# Heavy- and light-chain mutations against a lumazine-binding domain protein

The target is a lumazine-binding domain protein from Promicromonosporaceae.

Target sequence: MVQAVVDAINDRDAELVAEMTTSGFHDHLEQTWLARGYLTDATIGATRDRAGPGTAYSEANTAAVNLTFTPEQADSSMTNGEPTTWSVLLVEQDGRWVVFDMGAG

Starting antibody, heavy and light variable domains: VH: EVQLVESGGGVVQPGRSLRLSCAASGFTFSFYGMHWVRQAPGRGLEWVAVIKFDPIDKHYVDSVKGRFTISRDNSKNTLYLQMNSLRAEDTAVYFCASSGYSIDQGIAYWGQGTLVTVSS VL: DIQMTQSPSSLSASVGDRVTITCRASQSVDDELNWYQQKPGKAPNLLIFAASRLKSGVPSRFSGSGSGTEFTLTISSLQPEDFAAYYCLQLESSPRTFGQGTRLEIK

Structure prediction before any mutation:
Amino acid sequence: MVQAVVDAINDRDAELVAEMTTSGFHDHLEQTWLARGYLTDATIGATRDRAGPGTAYSEANTAAVNLTFTPEQADSSMTNGEPTTWSVLLVEQDGRWVVFDMGAG
Amino acid sequence: EVQLVESGGGVVQPGRSLRLSCAASGFTFSFYGMHWVRQAPGRGLEWVAVIKFDPIDKHYVDSVKGRFTISRDNSKNTLYLQMNSLRAEDTAVYFCASSGYSIDQGIAYWGQGTLVTVSS
Amino acid sequence: DIQMTQSPSSLSASVGDRVTITCRASQSVDDELNWYQQKPGKAPNLLIFAASRLKSGVPSRFSGSGSGTEFTLTISSLQPEDFAAYYCLQLESSPRTFGQGTRLEIK
């Protein structure tokens, strides 16, 4: 679940994050949110039954979830302390959901 | 500090090709959608194309469909625009732009632009 | 495609004046409307997003209002540095479309 991924990132628990993400996205997170920054005050927003039509997993069994959070100590493309809404993309693999991407726009 | 620097503009004849590049720095490039916006000399702004944070997700203005290809290489923090079959009406300054920190900000950060002149 | 029509196309005003620029959409864009300022020879800058939200760092004399098909950008007390072109952009549908622009000249 998306909240569990956010909690694991903020705790810097790379092993737990790896269990909830695709391997490619986990490698990306190692260089980004696992290295610096926090997603505070996270809340789950709108949910769609599939990710956008151009995703790497365009078959059925994907989802997109809006995540609103307040970034802290994040990179300069963000305004730390201001609520930010991103899209989190998930795919079902072997009967479980994992995050394969997240971003703004 | 967000920086976007375009390159690859120049003078070319109609029917020829150019590839524009945009080097991004100061932020995590892969999290953000990227755009090309152009401005003909003395004219207004025209949105050209977007590639979202998932690089398969691309959209174009009708006048460039089939001729232009937007792409990105997240390992190099670089956005590209491949422009084929160039026409005189493609003459413009081409701006690289990124989405803002939130979905609702749309197009928020801009480069300084690179000039493309298509003339015989 | 959604057409965006700005008015006026050009405007002269004095420092301290209140200036209003309007943008009309050919169909509803809800609140998916941004305003940009572009100074001569420079890239555009985002002023207002989601019709009425001021981007961080933009002076409070700028404000935006409207929804659906009619939108306004207001400068409450014009300053010398506000000489620029102003553009609206709709992001409700693809392709994204700009208004034709408004050139603001300071007397």
């Amino acid at each position: 679940m998306v909240q569990a991924v956010v909690d694991a990132i903020n705790d810097r628990d790379a092993e737990l994050v790896a269990e909830m993400t695709t391997s490619g996205f986990h490698d990306h997170l190692e260089q980004t949110w696992l290295a610096r920054g926090y997603l505070t005050d996270a809340t789950i927003g709108a949910t769609r039954d599939r990710a956008g039509p151009g995703t790497a997993y365009s078959e059925a069994n994907t989802a997109a979830v809006n995540l609103t959070f307040t970034p802290e100590q994040a990179d300069s493309s963000m305004t730390n302390g201001e609520p930010t809404t991103w899209s989190v993309l998930l795919v079902e693999q072997d009967g479980r959901w994992v995050v394969f991407d997240m971003g703004a726009g | 500090e967000v920086q976007l620097v375009e390159s690859g503009g120049g003078v070319v004849q109609p029917g020829r090709s150019l590839r524009l590049s945009c080097a991004a720095s100061g932020f995590t490039f892969s999290f953000y959608g990227m755009h090309w916006v152009r401005q003909a000399p003395g004219r207004g702004l025209e949105w050209v194309a977007v590639i979202k944070f998932d690089p398969i997700d691309k959209h174009y203005v009708d006048s460039v469909k089939g001729r232009f290809t937007i792409s990105r290489d997240n390992s190099k923090n670089t956005l590209y625009l491949q422009m084929n079959s160039l026409r005189a009406e493609d003459t413009a300054v081409y701006f690289c732009a990124s989405s803002g920190y939130s979905i609702d900000q749309g197009i928020a950060y801009w480069g300084q632009g690179t000039l493309v002149t298509v003339s015989s | 495609d959604i057409q965006m029509t700005q008015s006026p196309s050009s405007l002269s005003a004095s420092v301290g004046d209140r200036v209003t620029i309007t943008c009309r959409a050919s169909q509803s864009v809800d609140d998916e409307l941004n305003w940009y300022q572009q100074k001569p020879g420079k890239a555009p800058n985002l002023l207002i997003f989601a019709a009425s939200r001021l981007k961080s760092g933009v002076p409070s004399r700028f404000s935006g209002s409207g929804s659906g098909t009619e939108f306004t950008l207001t400068i409450s007390s014009l300053q010398p540095e506000d000489f620029a072109a102003y553009y609206c952009l709709q992001l409700e549908s693809s392709p994204r479309t700009f208004g034709q622009g408004t050139r603001l000249e300071i007397k």

Every structure and every effect described below was computed from modelled interfaces; none was measured in an experiment.

## Round 1: heavy Ser99→Ile

Counting sequentially along each chain, as we do throughout, Ser99 sits in CDR-H3, the third heavy-chain loop. Its side chain hydrogen-bonded to the backbone of target Ala104. The mutation put a branched, greasy side chain there instead.

Versus the working design, which at this point was the starting antibody, Ser99→Ile was predicted to bind much worse, so it was dropped. The model found no reliable placement for the variant, leaving no new contacts to read. A likely reason is that isoleucine is bulkier than serine and has no hydroxyl to replace the lost hydrogen bond.

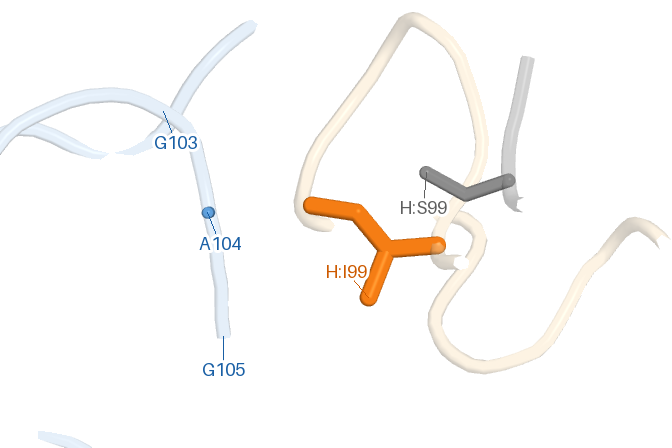
Heavy Ser99→Ile near target Gly103, Ala104 and Gly105, with the old side chain in gray, the new one in orange and the target's residues in blue. Only one of the repeated predictions is pictured each time, with dashes for its possible hydrogen bonds; the text goes by what most predictions agree on, which may be fewer bonds.

## Round 2: heavy Tyr32→Thr

Tyr32, in CDR-H1, hydrogen-bonded to target Ser77 and packed against target Ser77 and Ala104. Threonine keeps a hydroxyl but is much smaller.

Carrying Thr32, the modelled complex appeared much less stable than the working design, which was kept. Again no dependable pose emerged. Threonine probably cannot reach far enough to cover the surface that tyrosine did.

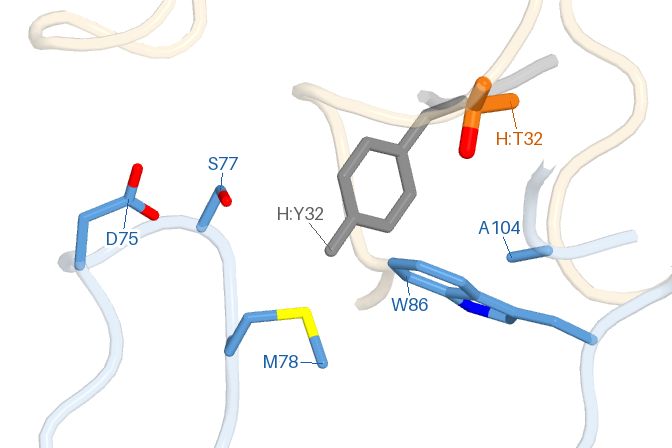
Heavy Tyr32→Thr, with target Asp75, Ser77, Met78, Trp86 and Ala104.

## Round 3: heavy Ile103→Pro

Ile103, in CDR-H3, did two jobs. Its backbone paired with the backbone of target Thr85, and its side chain packed on target Thr85, Trp86 and Ser87.

Heavy Ile103→Pro: a much worse binder, by prediction, and not carried forward. The variant's position could not be modelled with confidence. Proline has no backbone N–H and a rigid ring, so it may well have disturbed the backbone pairing.

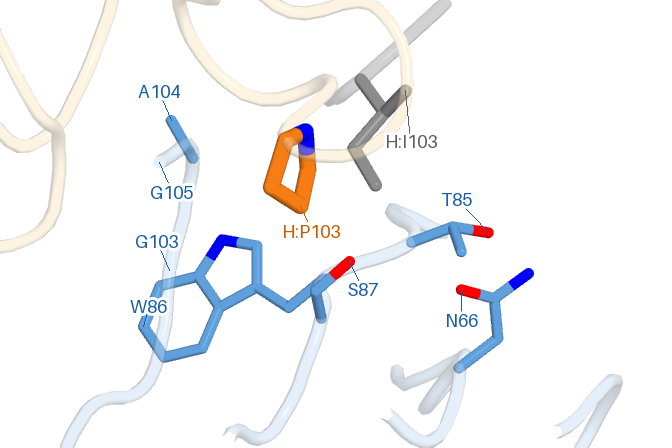
Heavy Ile103→Pro, with target Asn66, Thr85, Trp86, Ser87, Gly103, Ala104 and Gly105.

## Round 4: heavy Ile103→Ser

The same isoleucine was tried again, this time as serine, which keeps an ordinary backbone but gives up most of the greasy side chain.

With this mutation, binding to the target was expected to be much poorer, and the working design did not change. No trustworthy pose was found here either. The loss of hydrophobic bulk beside target Trp86 is a plausible cause.

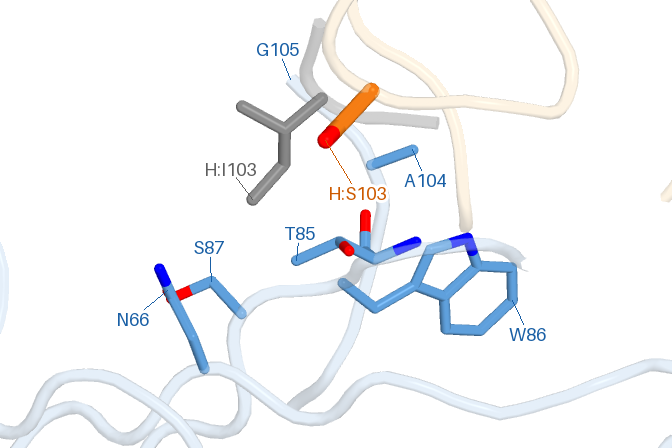
Heavy Ile103→Ser, laid onto the earlier design's pose, with target Asn66, Thr85, Trp86, Ser87, Ala104 and Gly105.

## Round 5: heavy Gly33→Tyr, Ser102→Tyr and Ile103→Gln

Three mutations came together. Gly33, in CDR-H1, paired backbone to backbone with target Ala104. Ser102, in CDR-H3, packed on target Thr84, and its side chain hydrogen-bonded to the backbone of target Thr85. Ile103 had the contacts already described.

Versus the working design, the triple mutant was predicted to bind much worse, and it was set aside. The model could not place it reliably. Two large tyrosines may have crowded a close-fitting surface, but the round cannot say which mutation did the damage.

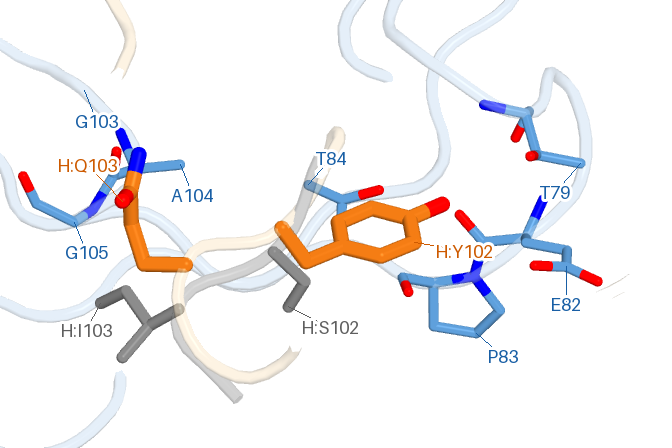
Heavy Ser102→Tyr and Ile103→Gln, laid onto the earlier design's pose, with target Thr79, Glu82, Pro83, Thr84, Gly103, Ala104 and Gly105.

## Round 6: heavy Tyr101→Arg

Tyr101, in CDR-H3, packed on target Met78, Thr79 and Thr84, hydrogen-bonded to target Glu82, and made a backbone hydrogen bond to target Trp86.

Carrying Arg101, the modelled complex appeared more stable than the working design, and the mutation was carried forward. The arginine side chain hydrogen-bonded to the backbone of target Ser76 and Ser77 and packed on Ser77 and Met78, while the backbone bond to Trp86 survived. Arginine's long, polar side chain probably suits this stretch of exposed target backbone.

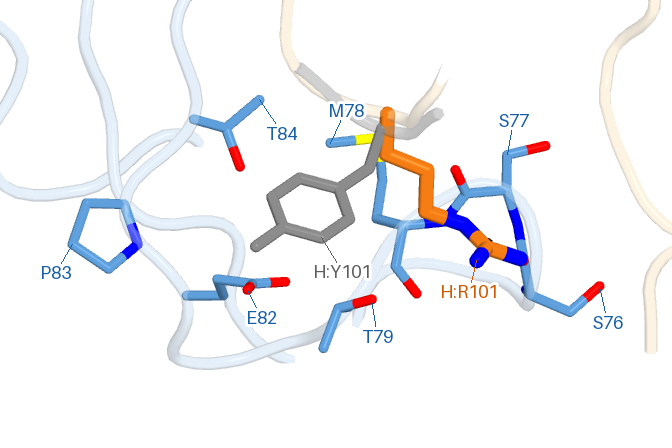
Heavy Tyr101→Arg, with target Ser76, Ser77, Met78, Thr79, Glu82, Pro83 and Thr84.

## Round 7: heavy Phe53→Tyr, Asp54→Val and Pro55→Gly

These three neighbors sit in CDR-H2. Phe53 packed across target Ser87, Leu89 and the run from Asp101 to Gly105, and paired backbone to backbone with Gly105. Asp54 packed on target Leu89. Pro55 had no lasting contact with the target.

Heavy Phe53→Tyr, Asp54→Val and Pro55→Gly: together a better binder, by prediction, and all three joined the working design. The antibody shifted somewhat on the target. Tyr53 kept most of the packing, and its side chain gained a hydrogen bond to the backbone of target Gly103. Val54 packed on target His28 and Asp101, with a backbone hydrogen bond to Asp101. Removing a negative charge near Asp101 may have helped, though the gain cannot be divided among the three.

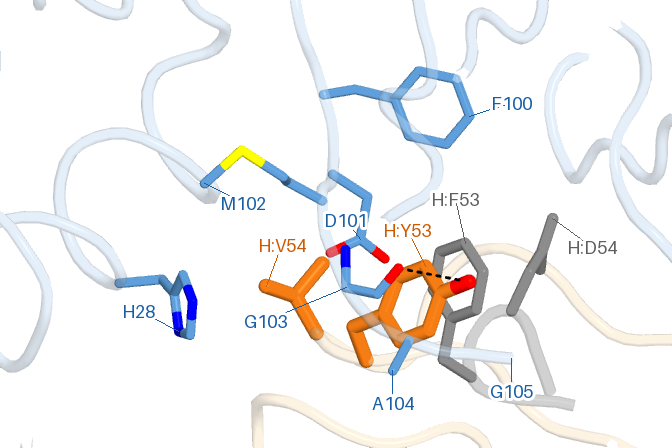
Heavy Phe53→Tyr and Asp54→Val, with target His28, Phe100, Asp101, Met102, Gly103, Ala104 and Gly105.

## Round 8: light Ala50→Val

Ala50, in CDR-L2 of the light chain, had no lasting contact with the target. Valine is slightly larger and just as nonpolar.

With this mutation, binding to the target was expected to be comparable, so the working design stayed as it was. Val50 only grazed target Arg48. Elsewhere, light Asp31 gained a salt bridge with Arg48, while heavy Gly33 lost its backbone pairing with target Ala104. Such a small change at the edge probably matters little.

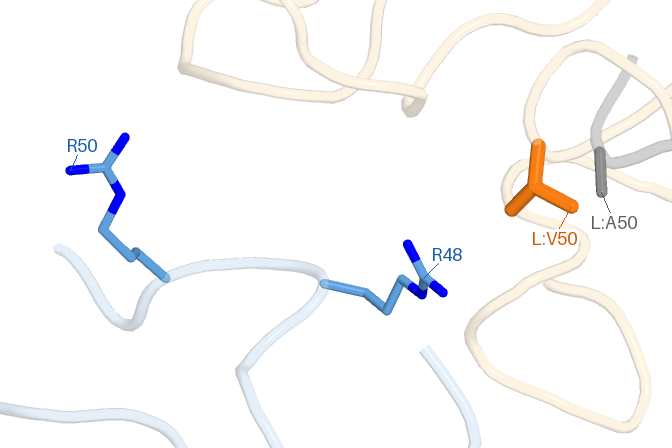
Light Ala50→Val, with target Arg48 and Arg50.

## Round 9: heavy Tyr32→Arg

Position 32 in CDR-H1 came up again. In the current working design, the Tyr32 side chain hydrogen-bonded to the backbone of target Ser77 and packed on Ser77 and Ala104.

Versus the working design, Tyr32→Arg was predicted to bind better, and it was carried forward. Yet Arg32 itself made only glancing contact with Ser77 and Ala104. The gains lay nearby: heavy Ser99 now also packed on target Gly105, and the side chain of heavy Arg101 hydrogen-bonded to target Thr84. Arg32's own contacts do not explain the improvement; at most, it may have let its neighbors settle better.

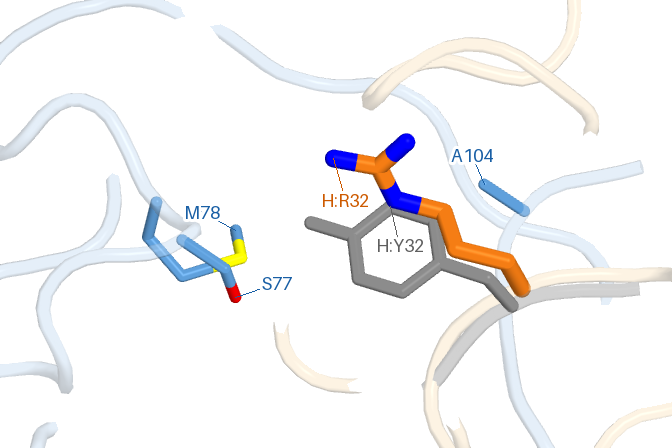
Heavy Tyr32→Arg, with target Ser77, Met78 and Ala104.

## Round 10: heavy Val50→Ile, Ser99→Leu and Ser102→Thr

Val50, in CDR-H2, just reached target Gly105. Ser99 hydrogen-bonded through its side chain to the backbone of target Ala104 and packed on Gly105. The side chain of Ser102 did the same kind of bonding with the backbone of target Thr85.

Carrying all three, the modelled complex appeared much less stable than the working design, which was retained. Ile50 changed little, and Thr102 kept its hydrogen bond while also packing on target Thr84. Leu99 packed on Ala104 and Gly105 but lost its hydrogen bond. That loss is a reasonable suspect, though the mutations were not tested separately.

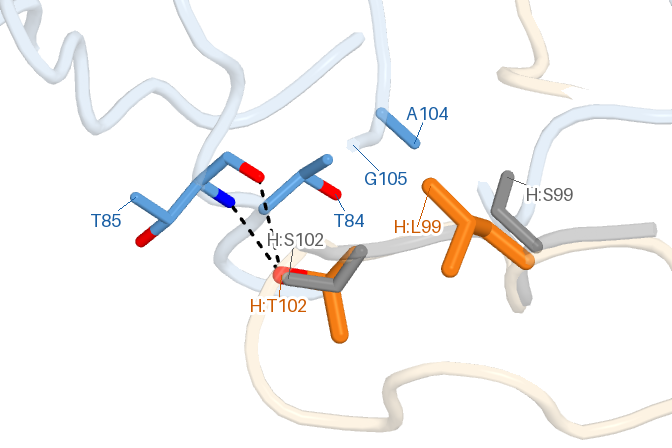
Heavy Ser99→Leu and Ser102→Thr, with target Thr84, Thr85, Ala104 and Gly105.

## Round 11: heavy Thr28→Tyr

Thr28, in CDR-H1, hydrogen-bonded to target Asp75 and Ser77.

Heavy Thr28→Tyr: a worse binder, by prediction, and not kept. Tyr28 packed on target Thr32, Asp75 and Met78 and held Ser77 through a backbone hydrogen bond, but the side-chain bonds were gone. Heavy Lys52 also lost its packing on target Leu89 and Gly105. The larger ring may have disturbed an arrangement that suited a small, polar residue.

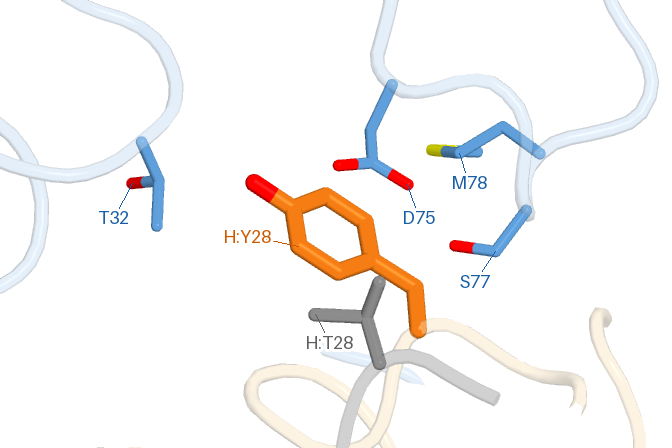
Heavy Thr28→Tyr, with target Thr32, Asp75, Ser77 and Met78.

## Round 12: light Glu92→Asn

Glu92, in CDR-L3, made only passing contact with target Ala51. Asparagine is shorter and uncharged.

With this mutation, binding to the target was expected to be comparable, and the working design was unchanged. Asn92 had no lasting contact, which fits a position that contributed little to begin with.

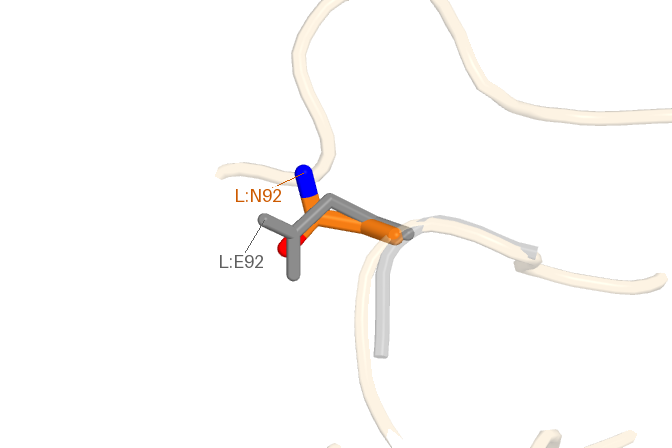
Light Glu92→Asn, with no target residue close enough to be drawn.

## Round 13: heavy Lys52→Leu

Lys52, in CDR-H2, packed along target Leu89 and Gly105.

Versus the working design, Lys52→Leu was predicted to bind worse, and it was dropped. Leu52 had only slight contact with target Ala51, Leu89, Asp101 and Gly105, and heavy Gly33 lost its backbone pairing with target Ala104. Leucine is shorter than lysine and uncharged, so it probably fills this spot less well.

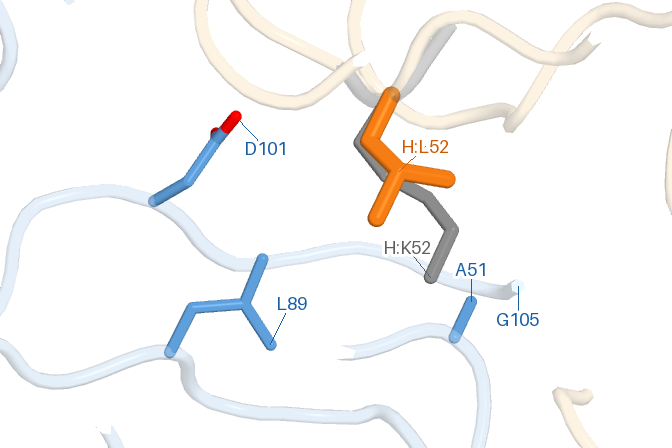
Heavy Lys52→Leu, with target Ala51, Leu89, Asp101 and Gly105.

## Round 14: heavy Arg101→Phe, light Glu32→Asn and light Ser94→Leu

By now heavy Arg101 formed a salt bridge with target Glu82, a side-chain hydrogen bond to Thr84 and a backbone one to Trp86. Light Glu32, in CDR-L1, formed a salt bridge with target Arg48. Light Ser94, in CDR-L3, skimmed target Ala51 and Gly52.

Carrying these three mutations, the modelled complex appeared about as stable as the working design, which stood. Phe101 packed on target Thr79 and kept the backbone bond to Trp86, whereas light Asn32 lost contact and light Leu94 merely brushed Asp49. Aromatic packing may have offset the lost charge pairs, but gains and losses could be hidden within the set.

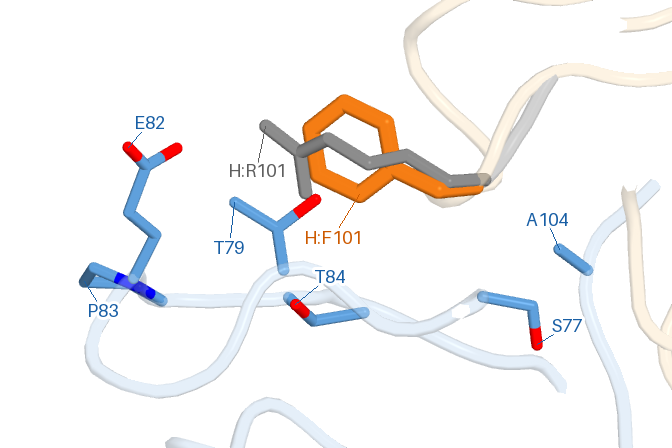
Heavy Arg101→Phe, with target Ser77, Thr79, Glu82, Pro83, Thr84 and Ala104.

## Round 15: heavy Ser102→Tyr

Ser102→Tyr had appeared earlier within a triple mutant; here it stood alone. The serine side chain was hydrogen-bonded to the backbone of target Thr85.

Heavy Ser102→Tyr: a much worse binder, by prediction, and rejected. Tyr102 packed on target Thr84 but lost the bond to Thr85, and heavy Arg101 lost its backbone bond to target Trp86. Tyrosine is probably too large for this spot.

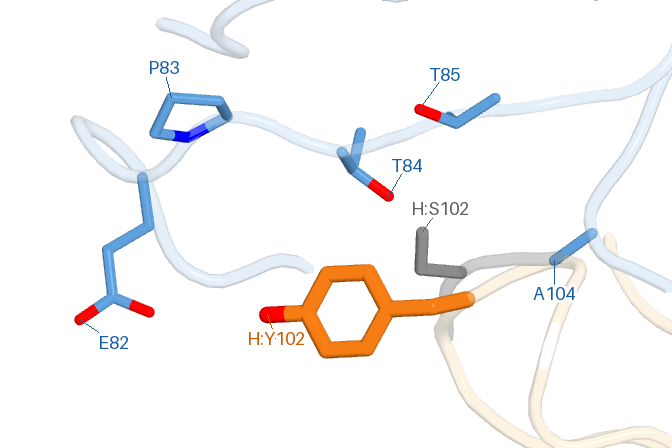
Heavy Ser102→Tyr, with target Glu82, Pro83, Thr84, Thr85 and Ala104.

## Round 16: heavy His59→Asn, light Ser93→Leu and light Ser94→Leu

His59, in CDR-H2, hydrogen-bonded to target Arg50 and to the backbone of target Ala51, Gly52 and Pro53, and packed on the last two. Light Ser93 and Ser94 touched target Ala51 only lightly, with Ser94 also near Gly52.

With these mutations, binding to the target was expected to be comparable, so nothing was carried forward. Asn59 kept only a faint touch on Pro53, and neither leucine held a lasting contact. The contacts do not explain why losing so many histidine interactions cost so little.

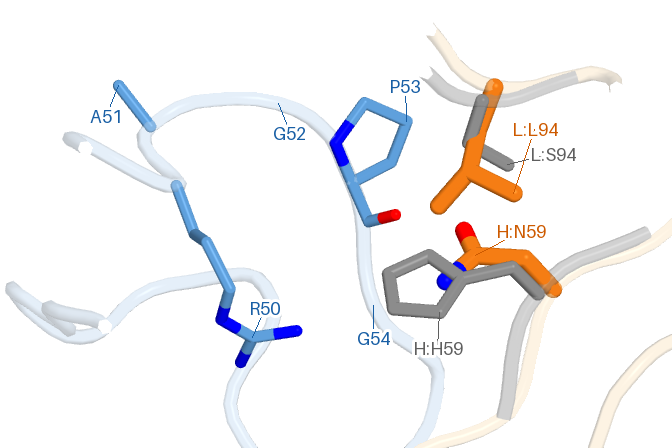
Heavy His59→Asn and light Ser94→Leu, with target Arg50, Ala51, Gly52, Pro53 and Gly54.

## Round 17: heavy Ser102→Arg

Ser102 still had its side-chain hydrogen bond to the backbone of target Thr85. Arginine is long and positively charged.

Versus the working design, Ser102→Arg was predicted to bind much worse, and it was discarded. Arg102 only brushed target Pro83, Thr84, Thr85 and Ala104, and heavy Arg101 again lost its backbone bond to Trp86. As with tyrosine, size is the likely problem.

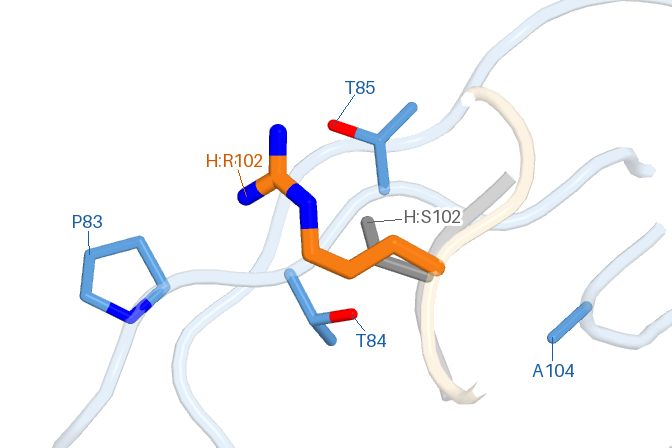
Heavy Ser102→Arg, with target Pro83, Thr84, Thr85 and Ala104.

## Round 18: heavy Ile103→His, light Ser93→Phe and light Ser94→Arg

Heavy Ile103 paired with the backbone of target Thr85 and packed on it. The two light-chain serines still made only weak contact.

Carrying this trio, the modelled complex appeared about as stable as the working design, which was left alone. His103 kept the backbone pairing, packed on target Thr85, Trp86, Ser87 and Gly105, and gained a side-chain hydrogen bond to the backbone of Gly105. Light Phe93 packed on target Arg50, and light Arg94 touched several residues lightly. Histidine's ring may preserve enough packing at 103, though the light-chain mutations blur the comparison.

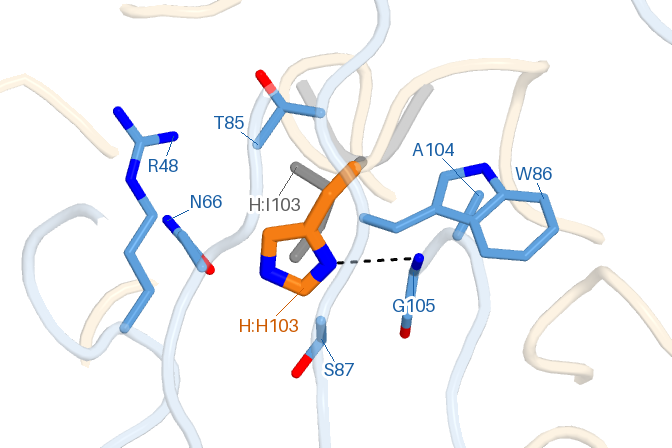
Heavy Ile103→His, with target Arg48, Asn66, Thr85, Trp86, Ser87, Ala104 and Gly105.

## The finished design

The best design overall was the one reached with Tyr32→Arg. It carries heavy Tyr32→Arg, Phe53→Tyr, Asp54→Val, Pro55→Gly and Tyr101→Arg, with the light chain unchanged, and is predicted to bind much better than the starting antibody.

Final sequence: VH: EVQLVESGGGVVQPGRSLRLSCAASGFTFSFRGMHWVRQAPGRGLEWVAVIKYVGIDKHYVDSVKGRFTISRDNSKNTLYLQMNSLRAEDTAVYFCASSGRSIDQGIAYWGQGTLVTVSS VL: DIQMTQSPSSLSASVGDRVTITCRASQSVDDELNWYQQKPGKAPNLLIFAASRLKSGVPSRFSGSGSGTEFTLTISSLQPEDFAAYYCLQLESSPRTFGQGTRLEIK

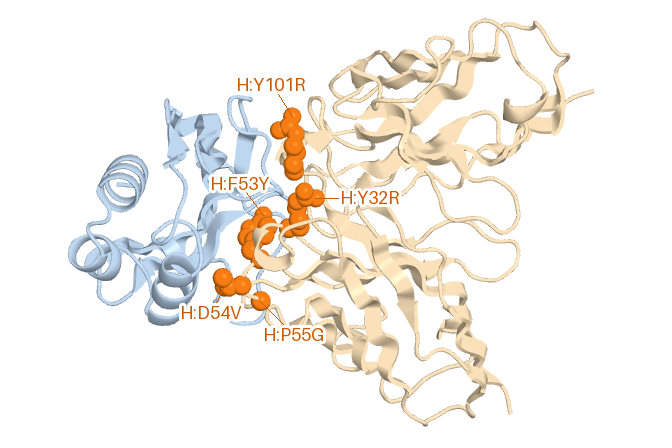
The whole final complex, with the target in pale blue, the binder in pale orange and the side chains that differ from the start as orange spheres.

## What this target wants from a binder

The predictions favor a binder that works mainly through its heavy chain, against the target's Ser76–Leu89 stretch and its Phe100–Gly105 end.

In CDR-H3, position 102 needs a small side chain that can hydrogen-bond to the backbone of target Thr85: tyrosine and arginine were each predicted to be much worse on their own. Position 99 also favors serine. Isoleucine alone fared badly, as did leucine in a group. Position 103 favors a side chain that packs while its backbone pairs with Thr85. Proline and serine look like choices to avoid, while histidine was tolerated alongside two light-chain mutations. Position 101 is more forgiving: arginine improved on tyrosine, and phenylalanine broke even in company.

In CDR-H1, small, polar threonine suits position 28 better than tyrosine does. Position 32 favors a long side chain, with arginine above tyrosine and threonine well below, although the contacts do not fully show why.

In CDR-H2, lysine is preferred to leucine at position 52. The set of Tyr53, Val54 and Gly55 is favored as a unit, with the individual contributions unresolved. His59 makes many contacts, yet its replacement in a group cost little, so a long list of contacts does not prove that a position matters.

No light-chain mutation moved the prediction noticeably, alone or in a group, so changes there look less rewarding. Above all, the predictions advise against forcing bulk into the tight spots at heavy 99 and 102, or giving up the packing and backbone pairing at heavy 103.